# Shaping a Minibinder Against a KTSC Domain

A phenylalanine offers its aromatic ring from a strand of our target, a KTSC domain-containing protein from Sphingobacterium. An 81-residue minibinder meets this ring and its surroundings with helices 1 and 4.

Target: MKTLTFYDIAYEVDERYNDYAVFKLPSSNVDFCGHLPDEDKDTQNFFVQFKNGGTYLYRDIPNETVIEASKAESIGKFIRAEISGKYPSVKLEHKILTEVSVQNGN

Starting binder: MSKLERVEYLIAKIAKISVGDTEGVEEVLDEVAEVVPEYAKYVEDAKEAYKNRGKSDQAYEQALMMLNAGLAIVKARLKRQ

Modelled complex:
Amino acid sequence: MKTLTFYDIAYEVDERYNDYAVFKLPSSNVDFCGHLPDEDKDTQNFFVQFKNGGTYLYRDIPNETVIEASKAESIGKFIRAEISGKYPSVKLEHKILTEVSVQNGN
Amino acid sequence: MSKLERVEYLIAKIAKISVGDTEGVEEVLDEVAEVVPEYAKYVEDAKEAYKNRGKSDQAYEQALMMLNAGLAIVKARLKRQ
């Protein structure tokens, strides 16, 4: 089991996603996003975990699109405009990151 | 270590430093520029963002995500050779 810390708050990572690079960008509606490069294509798996919504895994995201997401002023708006509906996706039945530390103190 | 193995290592290391690990951050960033010289500008941007992370954590996280996405492109290219 892998634990990540963002701004002094610890999160457990679902072990199926241990190889993903995980980022927490300032956003009003995105909790986390992550990416995992494909081995044989110029694409990546990309996930987004929304604060008050589901967690989605996208496949076949061009590497350049992930770079553009990293530059976006709002990653949530970028996902809606440039990723959602354009690439194969699945809504996960679980969160990828779950807070481990005391909920009322952090 | 092969260049591919070095790139895979750096992707993993950047993922760890993006989540708050501060040990060896500048060394990791310098190694990115060593392994992938064409990313020297991105590395310098990330080092500056690291120095200013208390003022703009967003800039730091965005710089790391950009490096990681760029390394993913290099990794994919190397795997096809």

Every structure and binding outcome here is computed, with nothing measured at the bench. Each candidate is built from, and compared with, the best design so far: the incumbent.

## Ser18→Ile/Arg80→His

Binder Ser18, in helix 1, rests against target Phe23, while Arg80, in helix 4, forms a salt bridge with target Asp42. Do these replacements improve binding?

Result: No, predicted binding is worse, and no reliable pose emerges. Losing the charge pair may contribute, but neither replacement is tested alone.

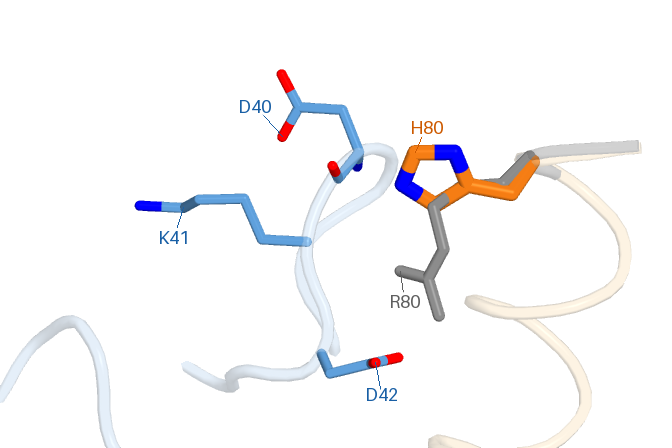
Arg80→His overlaid on the earlier pose, with the old side chain gray, the new orange, and target Asp40, Lys41 and Asp42 blue. Dashes in these pictures mark polar contacts in a single prediction; the text follows the consensus of the predictions, so the two can differ.

## Val19→Gln/Gln58→Lys

Binder Val19, in helix 1, touches target Leu4 and Phe6; Gln58, in helix 4, touches target Pro26. Would this pair be a step backward?

Result: No, it is a large predicted step forward and becomes the incumbent. Gln19 meets target Lys2, Leu4 and Val22 and hydrogen-bonds to the backbone of Tyr17 and Tyr20. Those bonds may help, though so may binder Lys58, still against target Pro26.

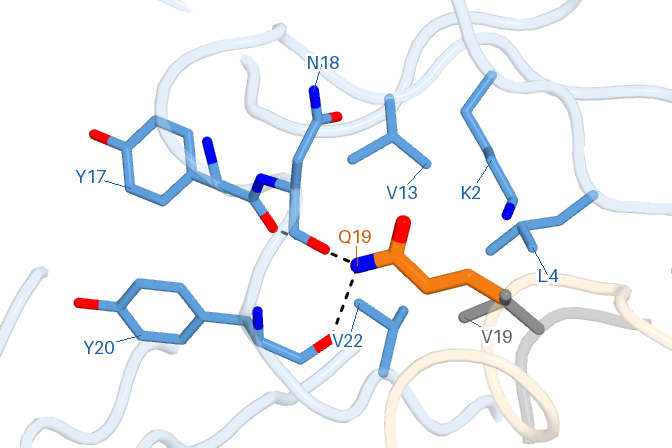
Val19→Gln near target Tyr17, Tyr20 and Val22, with the old binder overlaid on the new pose.

## Ala69→Ile

Binder Ala69, in helix 4, touches target Val66. What does isoleucine do to affinity?

Result: It raises predicted affinity and is kept. Ile69 reaches target His35 as well as Val66, probably filling space that alanine leaves empty. The pose also shifts, and binder Gln19 leaves target Leu4 and gains a backbone-to-backbone hydrogen bond with Tyr7.

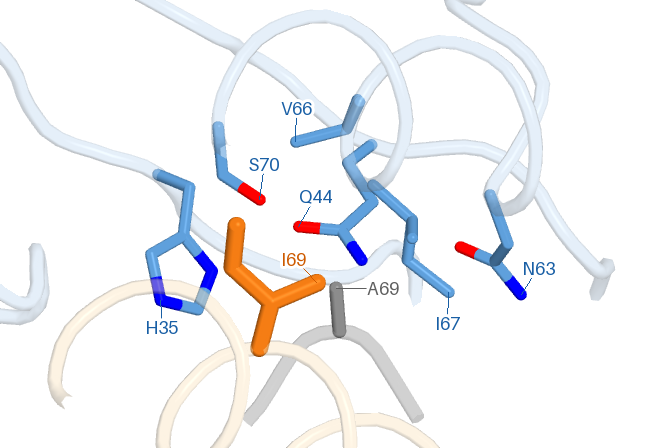
Ala69→Ile beside target His35, Val66 and Ile67.

## Ala72→Asn

Binder Ala72, in helix 4, sits against target Pro37. Is asparagine an improvement on the incumbent?

Result: No, it is a predicted step backward. Asn72 touches target His35 as well as Pro37, but its polar amide may shed water without earning a hydrogen bond in return.

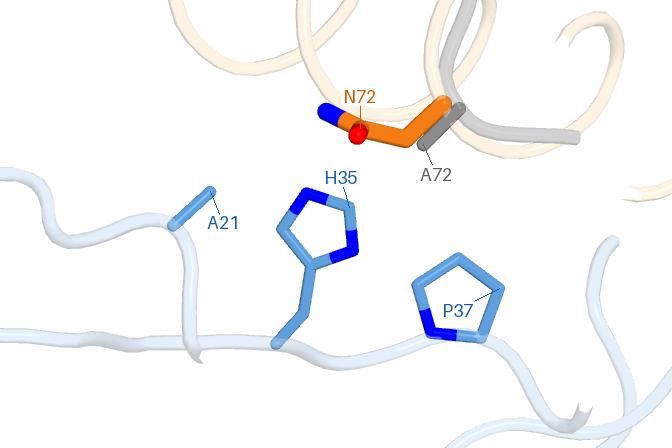
Ala72→Asn beside target Ala21, His35 and Pro37.

## Met65→Thr

Binder Met65, in helix 4, nestles among target Phe23, Cys33, Phe46 and Ser70. Does threonine make the binder hold better?

Result: No, modelled binding is far worse, with no dependable pose. A short, polar side chain probably cannot fill this largely hydrophobic pocket.

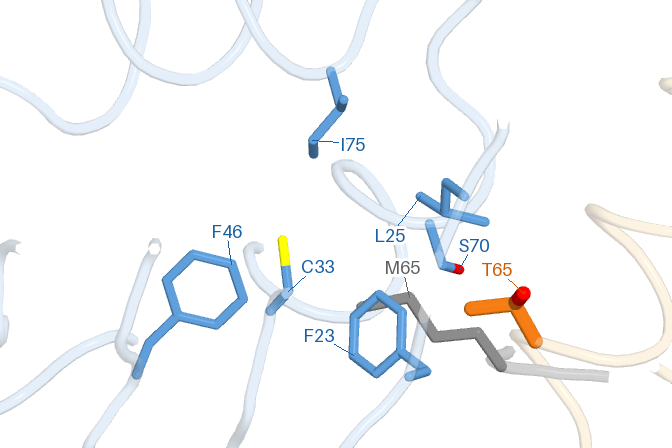
Met65→Thr among target Phe23, Cys33, Phe46 and Ser70.

## Gln62→Arg

Binder Gln62, in helix 4, touches target Leu25 and hydrogen-bonds to the backbone of Ser70 and Ala72. Would arginine be a setback?

Result: Yes, predicted binding worsens. Arg62 keeps those backbone partners and adds target Ala69, but loses Leu25. Glutamine's compact, neutral fit may matter more than extra bonding.

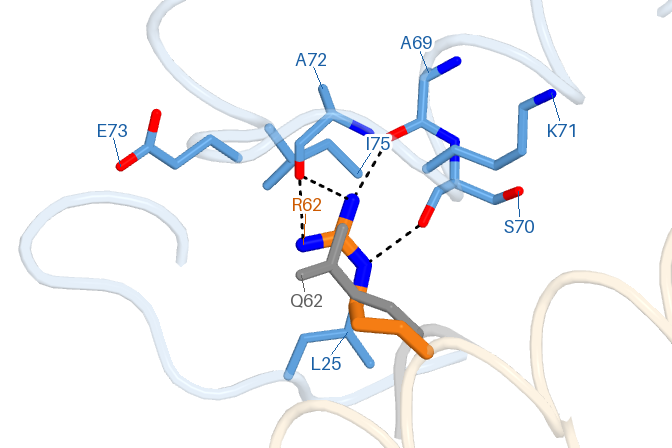
Gln62→Arg near target Leu25, Ala69, Ser70 and Ala72.

## Gln19→Ser/Ile69→Glu

Binder Gln19 touches target Phe6 and bonds to Tyr7's backbone; binder Ile69 lies against target His35 and Val66. What happens to affinity when both are replaced?

Result: Predicted affinity is about unchanged, and the incumbent stays. The pose, however, is different: Ser19 has no stable contact, while Glu69 hydrogen-bonds to target Tyr20 and Asn45. The tie therefore says little about whether glutamate suits the original patch.

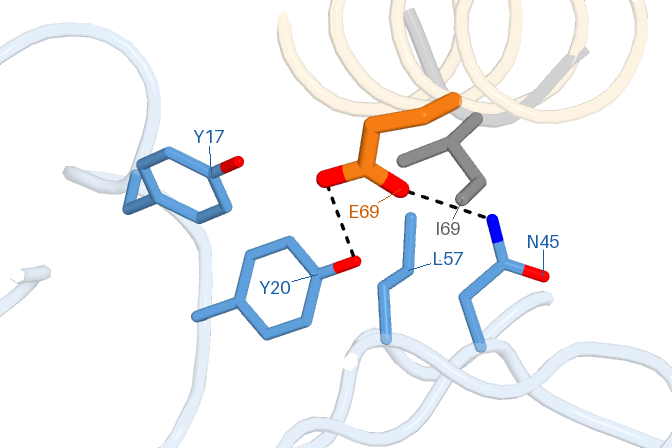
Ile69→Glu near target Tyr20, Asn45 and Leu57, with the old binder overlaid on the new pose.

## Met65→His/Arg77→His

Binder Met65 fills the pocket by target Phe23; Arg77, further along helix 4, pairs with target Asp42. Do two histidines improve on the incumbent?

Result: No, they are a large predicted step backward, leaving the pose uncertain. Histidine is polar and mostly uncharged, so both the pocket packing and the salt bridge may suffer.

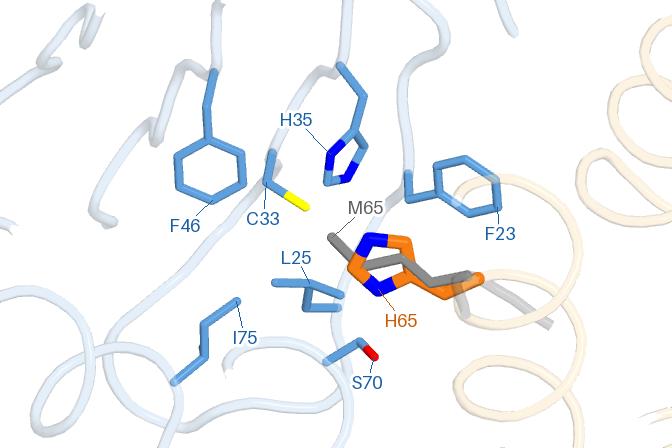
Met65→His among target Phe23, Cys33 and Phe46.

## Glu61→Lys/Ile69→Ala

Binder Glu61, in helix 4, hydrogen-bonds to target Tyr7 and touches Pro26; binder Ile69 covers target His35 and Val66. Does this candidate bind better?

Result: No, it is predicted to bind far worse. Both new side chains only graze the target, and binder Gln19 loses its backbone bond to target Tyr7. Loosening two sites together plausibly explains the drop.

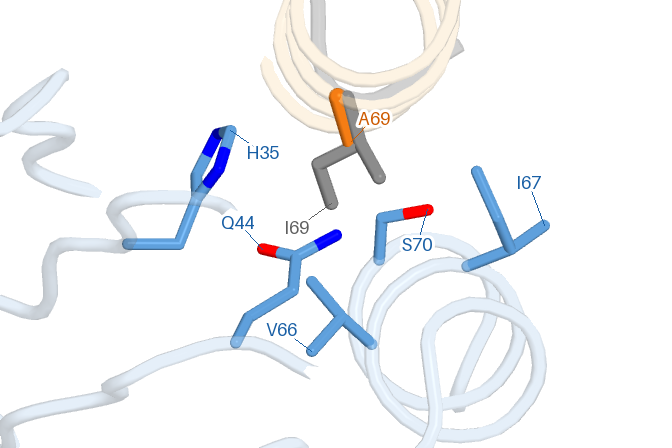
Ile69→Ala beside target His35, Val66 and Ile67.

## Met66→Thr

Binder Met66, in helix 4, leans on target Ile67 and Lys71. Would threonine lose ground?

Result: No, it is a predicted step forward and joins the incumbent. Thr66 still touches target Lys71 and adds a hydrogen bond to Ser70, while binder Ile69 now reaches target Ile67. The new bond and the neighbor's added packing may both help.

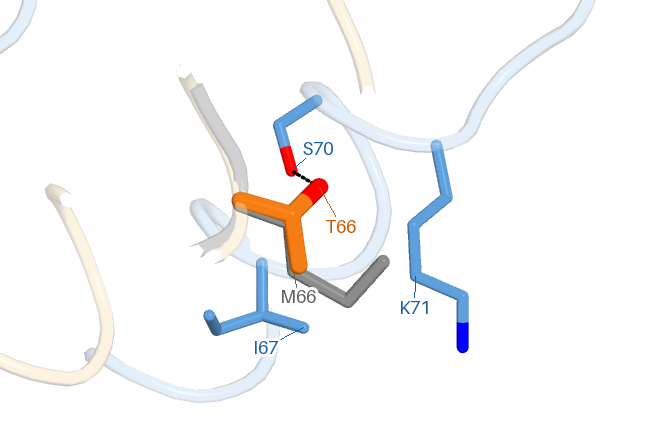
Met66→Thr beside target Ile67, Ser70 and Lys71.

## Lys58→Arg/Met65→Phe

Binder Lys58 touches target Pro26 and bonds to Glu73's backbone; binder Met65 contacts target Phe23 and Ser70. How does this pair affect affinity?

Result: It leaves computed affinity about the same and is set aside. Arg58 repeats lysine's contacts, while Phe65 adds target Leu25, Cys33 and Ile75. The pocket apparently accepts another large hydrophobic side chain.

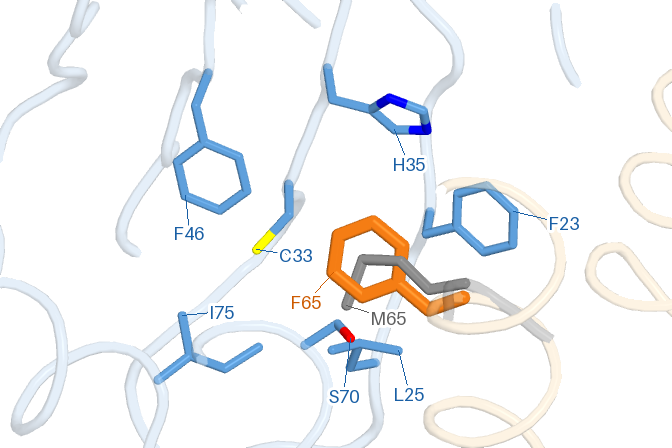
Met65→Phe among target Phe23, Leu25, Cys33 and Ile75.

## Gln19→Arg/Ile73→Val

Binder Gln19 meets target Phe6 and Tyr7; Ile73, in binder helix 4, touches target Asn63. Is this candidate an improvement?

Result: No, it is predicted to be roughly equal, so the incumbent stands. Arg19 adds target Leu4 and Thr5, and Val73 retains target Asn63. The bond to target Tyr7 survives, presumably because it uses only backbone atoms.

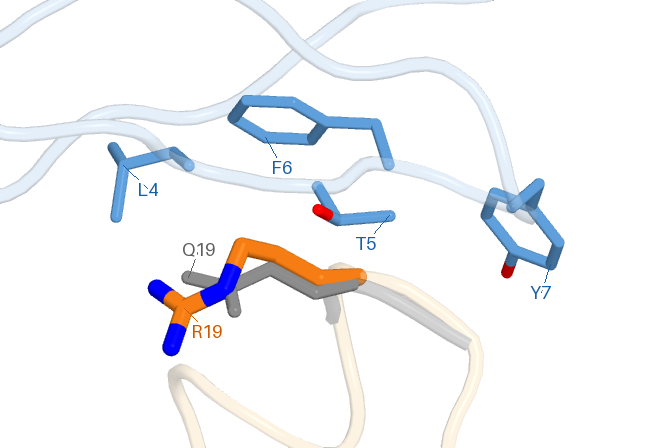
Gln19→Arg alongside target Leu4, Thr5, Phe6 and Tyr7.

## Glu61→Trp

Binder Glu61 lies against target Tyr7 and Pro26, hydrogen-bonding to the tyrosine. Does tryptophan strengthen binding?

Result: No, modelled binding weakens. Trp61 keeps those interactions and adds target Leu25, so the contacts do not explain the loss.

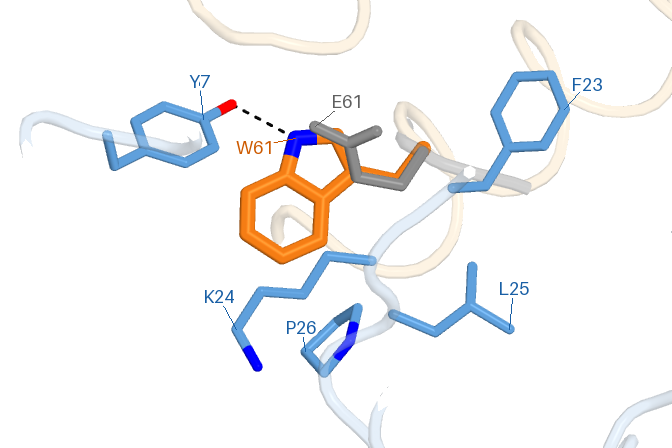
Glu61→Trp near target Tyr7, Leu25 and Pro26.

## Ile69→Leu

Binder Ile69 covers target His35, Val66 and Ile67. Would its isomer be a step backward?

Result: No, the prediction is more like standing still, and isoleucine stays. Leu69 touches the same residues, suggesting that hydrophobic bulk matters more than branching in this pose.

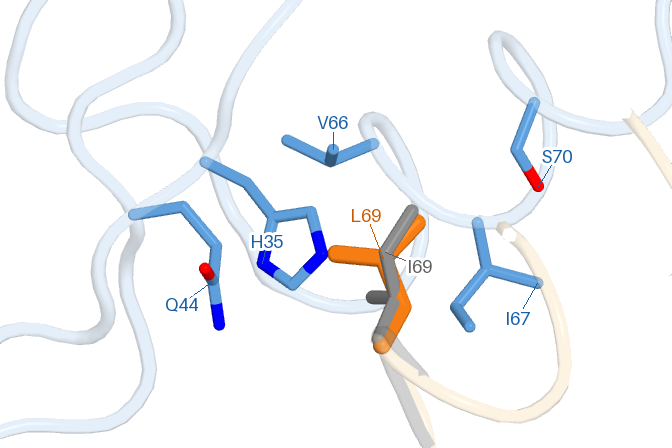
Ile69→Leu beside target His35, Val66 and Ile67.

## Asp57→Leu/Glu61→Ile

Binder Asp57, in helix 4, only brushes target Tyr7 and Pro26; binder Glu61 touches both and hydrogen-bonds to the tyrosine. What does replacing both acids do to affinity?

Result: It raises predicted affinity, and both replacements are kept. Leu57 settles against target Tyr7 and Pro26, and Ile61 against target Phe23 and Pro26. Nonpolar packing on these rings seems to outweigh the lost hydrogen bond, though neither replacement is isolated.

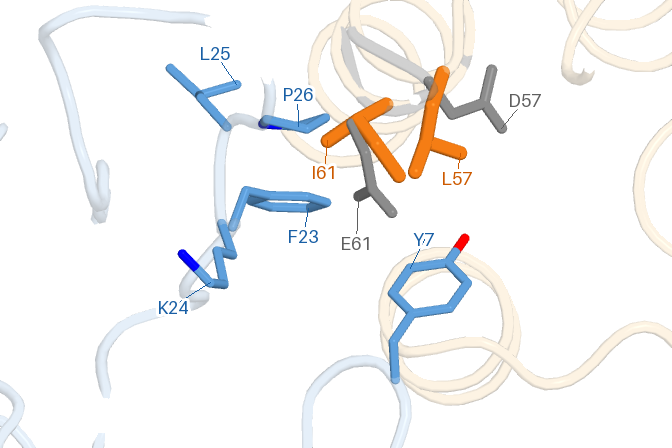
Asp57→Leu/Glu61→Ile near target Tyr7, Phe23 and Pro26.

## Leu57→Glu/Gly70→Ala

Binder Leu57 rests on target Tyr7 and Pro26; Gly70, also in binder helix 4, hardly reaches target Ile67. Does this pair improve on the incumbent?

Result: No, the two are roughly equal in prediction, and the incumbent remains. Glu57 hydrogen-bonds to target Tyr7 and touches Pro26, perhaps compensating for lost packing. Ala70 still only skims target Ile67.

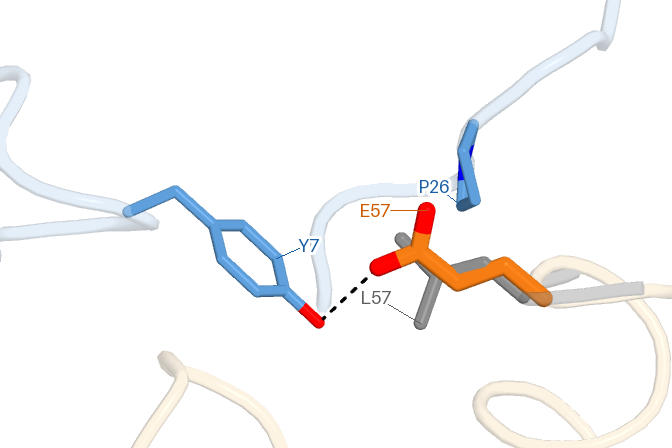
Leu57→Glu beside target Tyr7 and Pro26.

## What does this target want?

The best design carries Val19→Gln/Asp57→Leu/Gln58→Lys/Glu61→Ile/Met66→Thr/Ala69→Ile. Its interface is confidently modelled, and it is predicted to bind far better than the start.

Final binder: MSKLERVEYLIAKIAKISQGDTEGVEEVLDEVAEVVPEYAKYVEDAKEAYKNRGKSLKAYIQALMTLNIGLAIVKARLKRQ

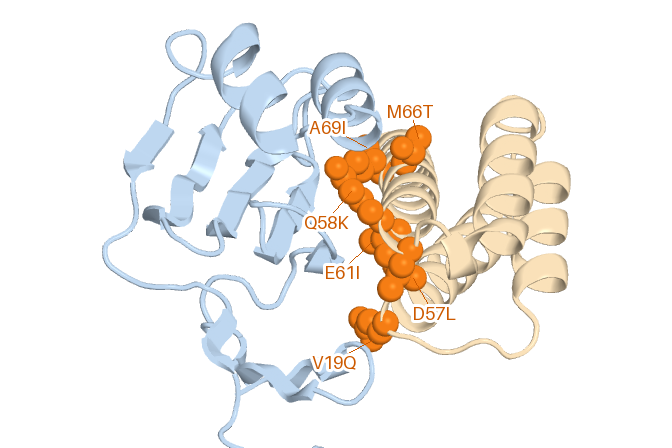
The final complex, with the target pale blue, the binder pale orange, and side chains that differ from the start as orange spheres.

The predictions favor a hydrophobic face along binder helix 4. It needs a large nonpolar residue at 65, methionine or phenylalanine, beside target Phe23, and isoleucine or leucine at 69 over target His35, Val66 and Ile67. Isoleucine at 61 is favored in company with leucine at 57, although 57 also appears to accept glutamate.

Around that face, the models favor well-placed polar groups: binder Gln62 bonding to the target backbone, Thr66 to target Ser70, a basic residue at 58 reaching the backbone of target Glu73, and arginines at 77 and 80 facing target Asp42. Helix 1 contributes a backbone bond from position 19, with either glutamine or arginine, to target Tyr7.

The predictions discourage a small or polar residue at binder position 65, tryptophan at 61, arginine at 62 and asparagine in place of alanine at 72. Paired replacements also cast doubt on isoleucine at 18, lysine at 61, alanine at 69 and histidine at 77 or 80. Several candidates touch more of the target without any predicted gain, so choose each side chain for its fit to the local patch.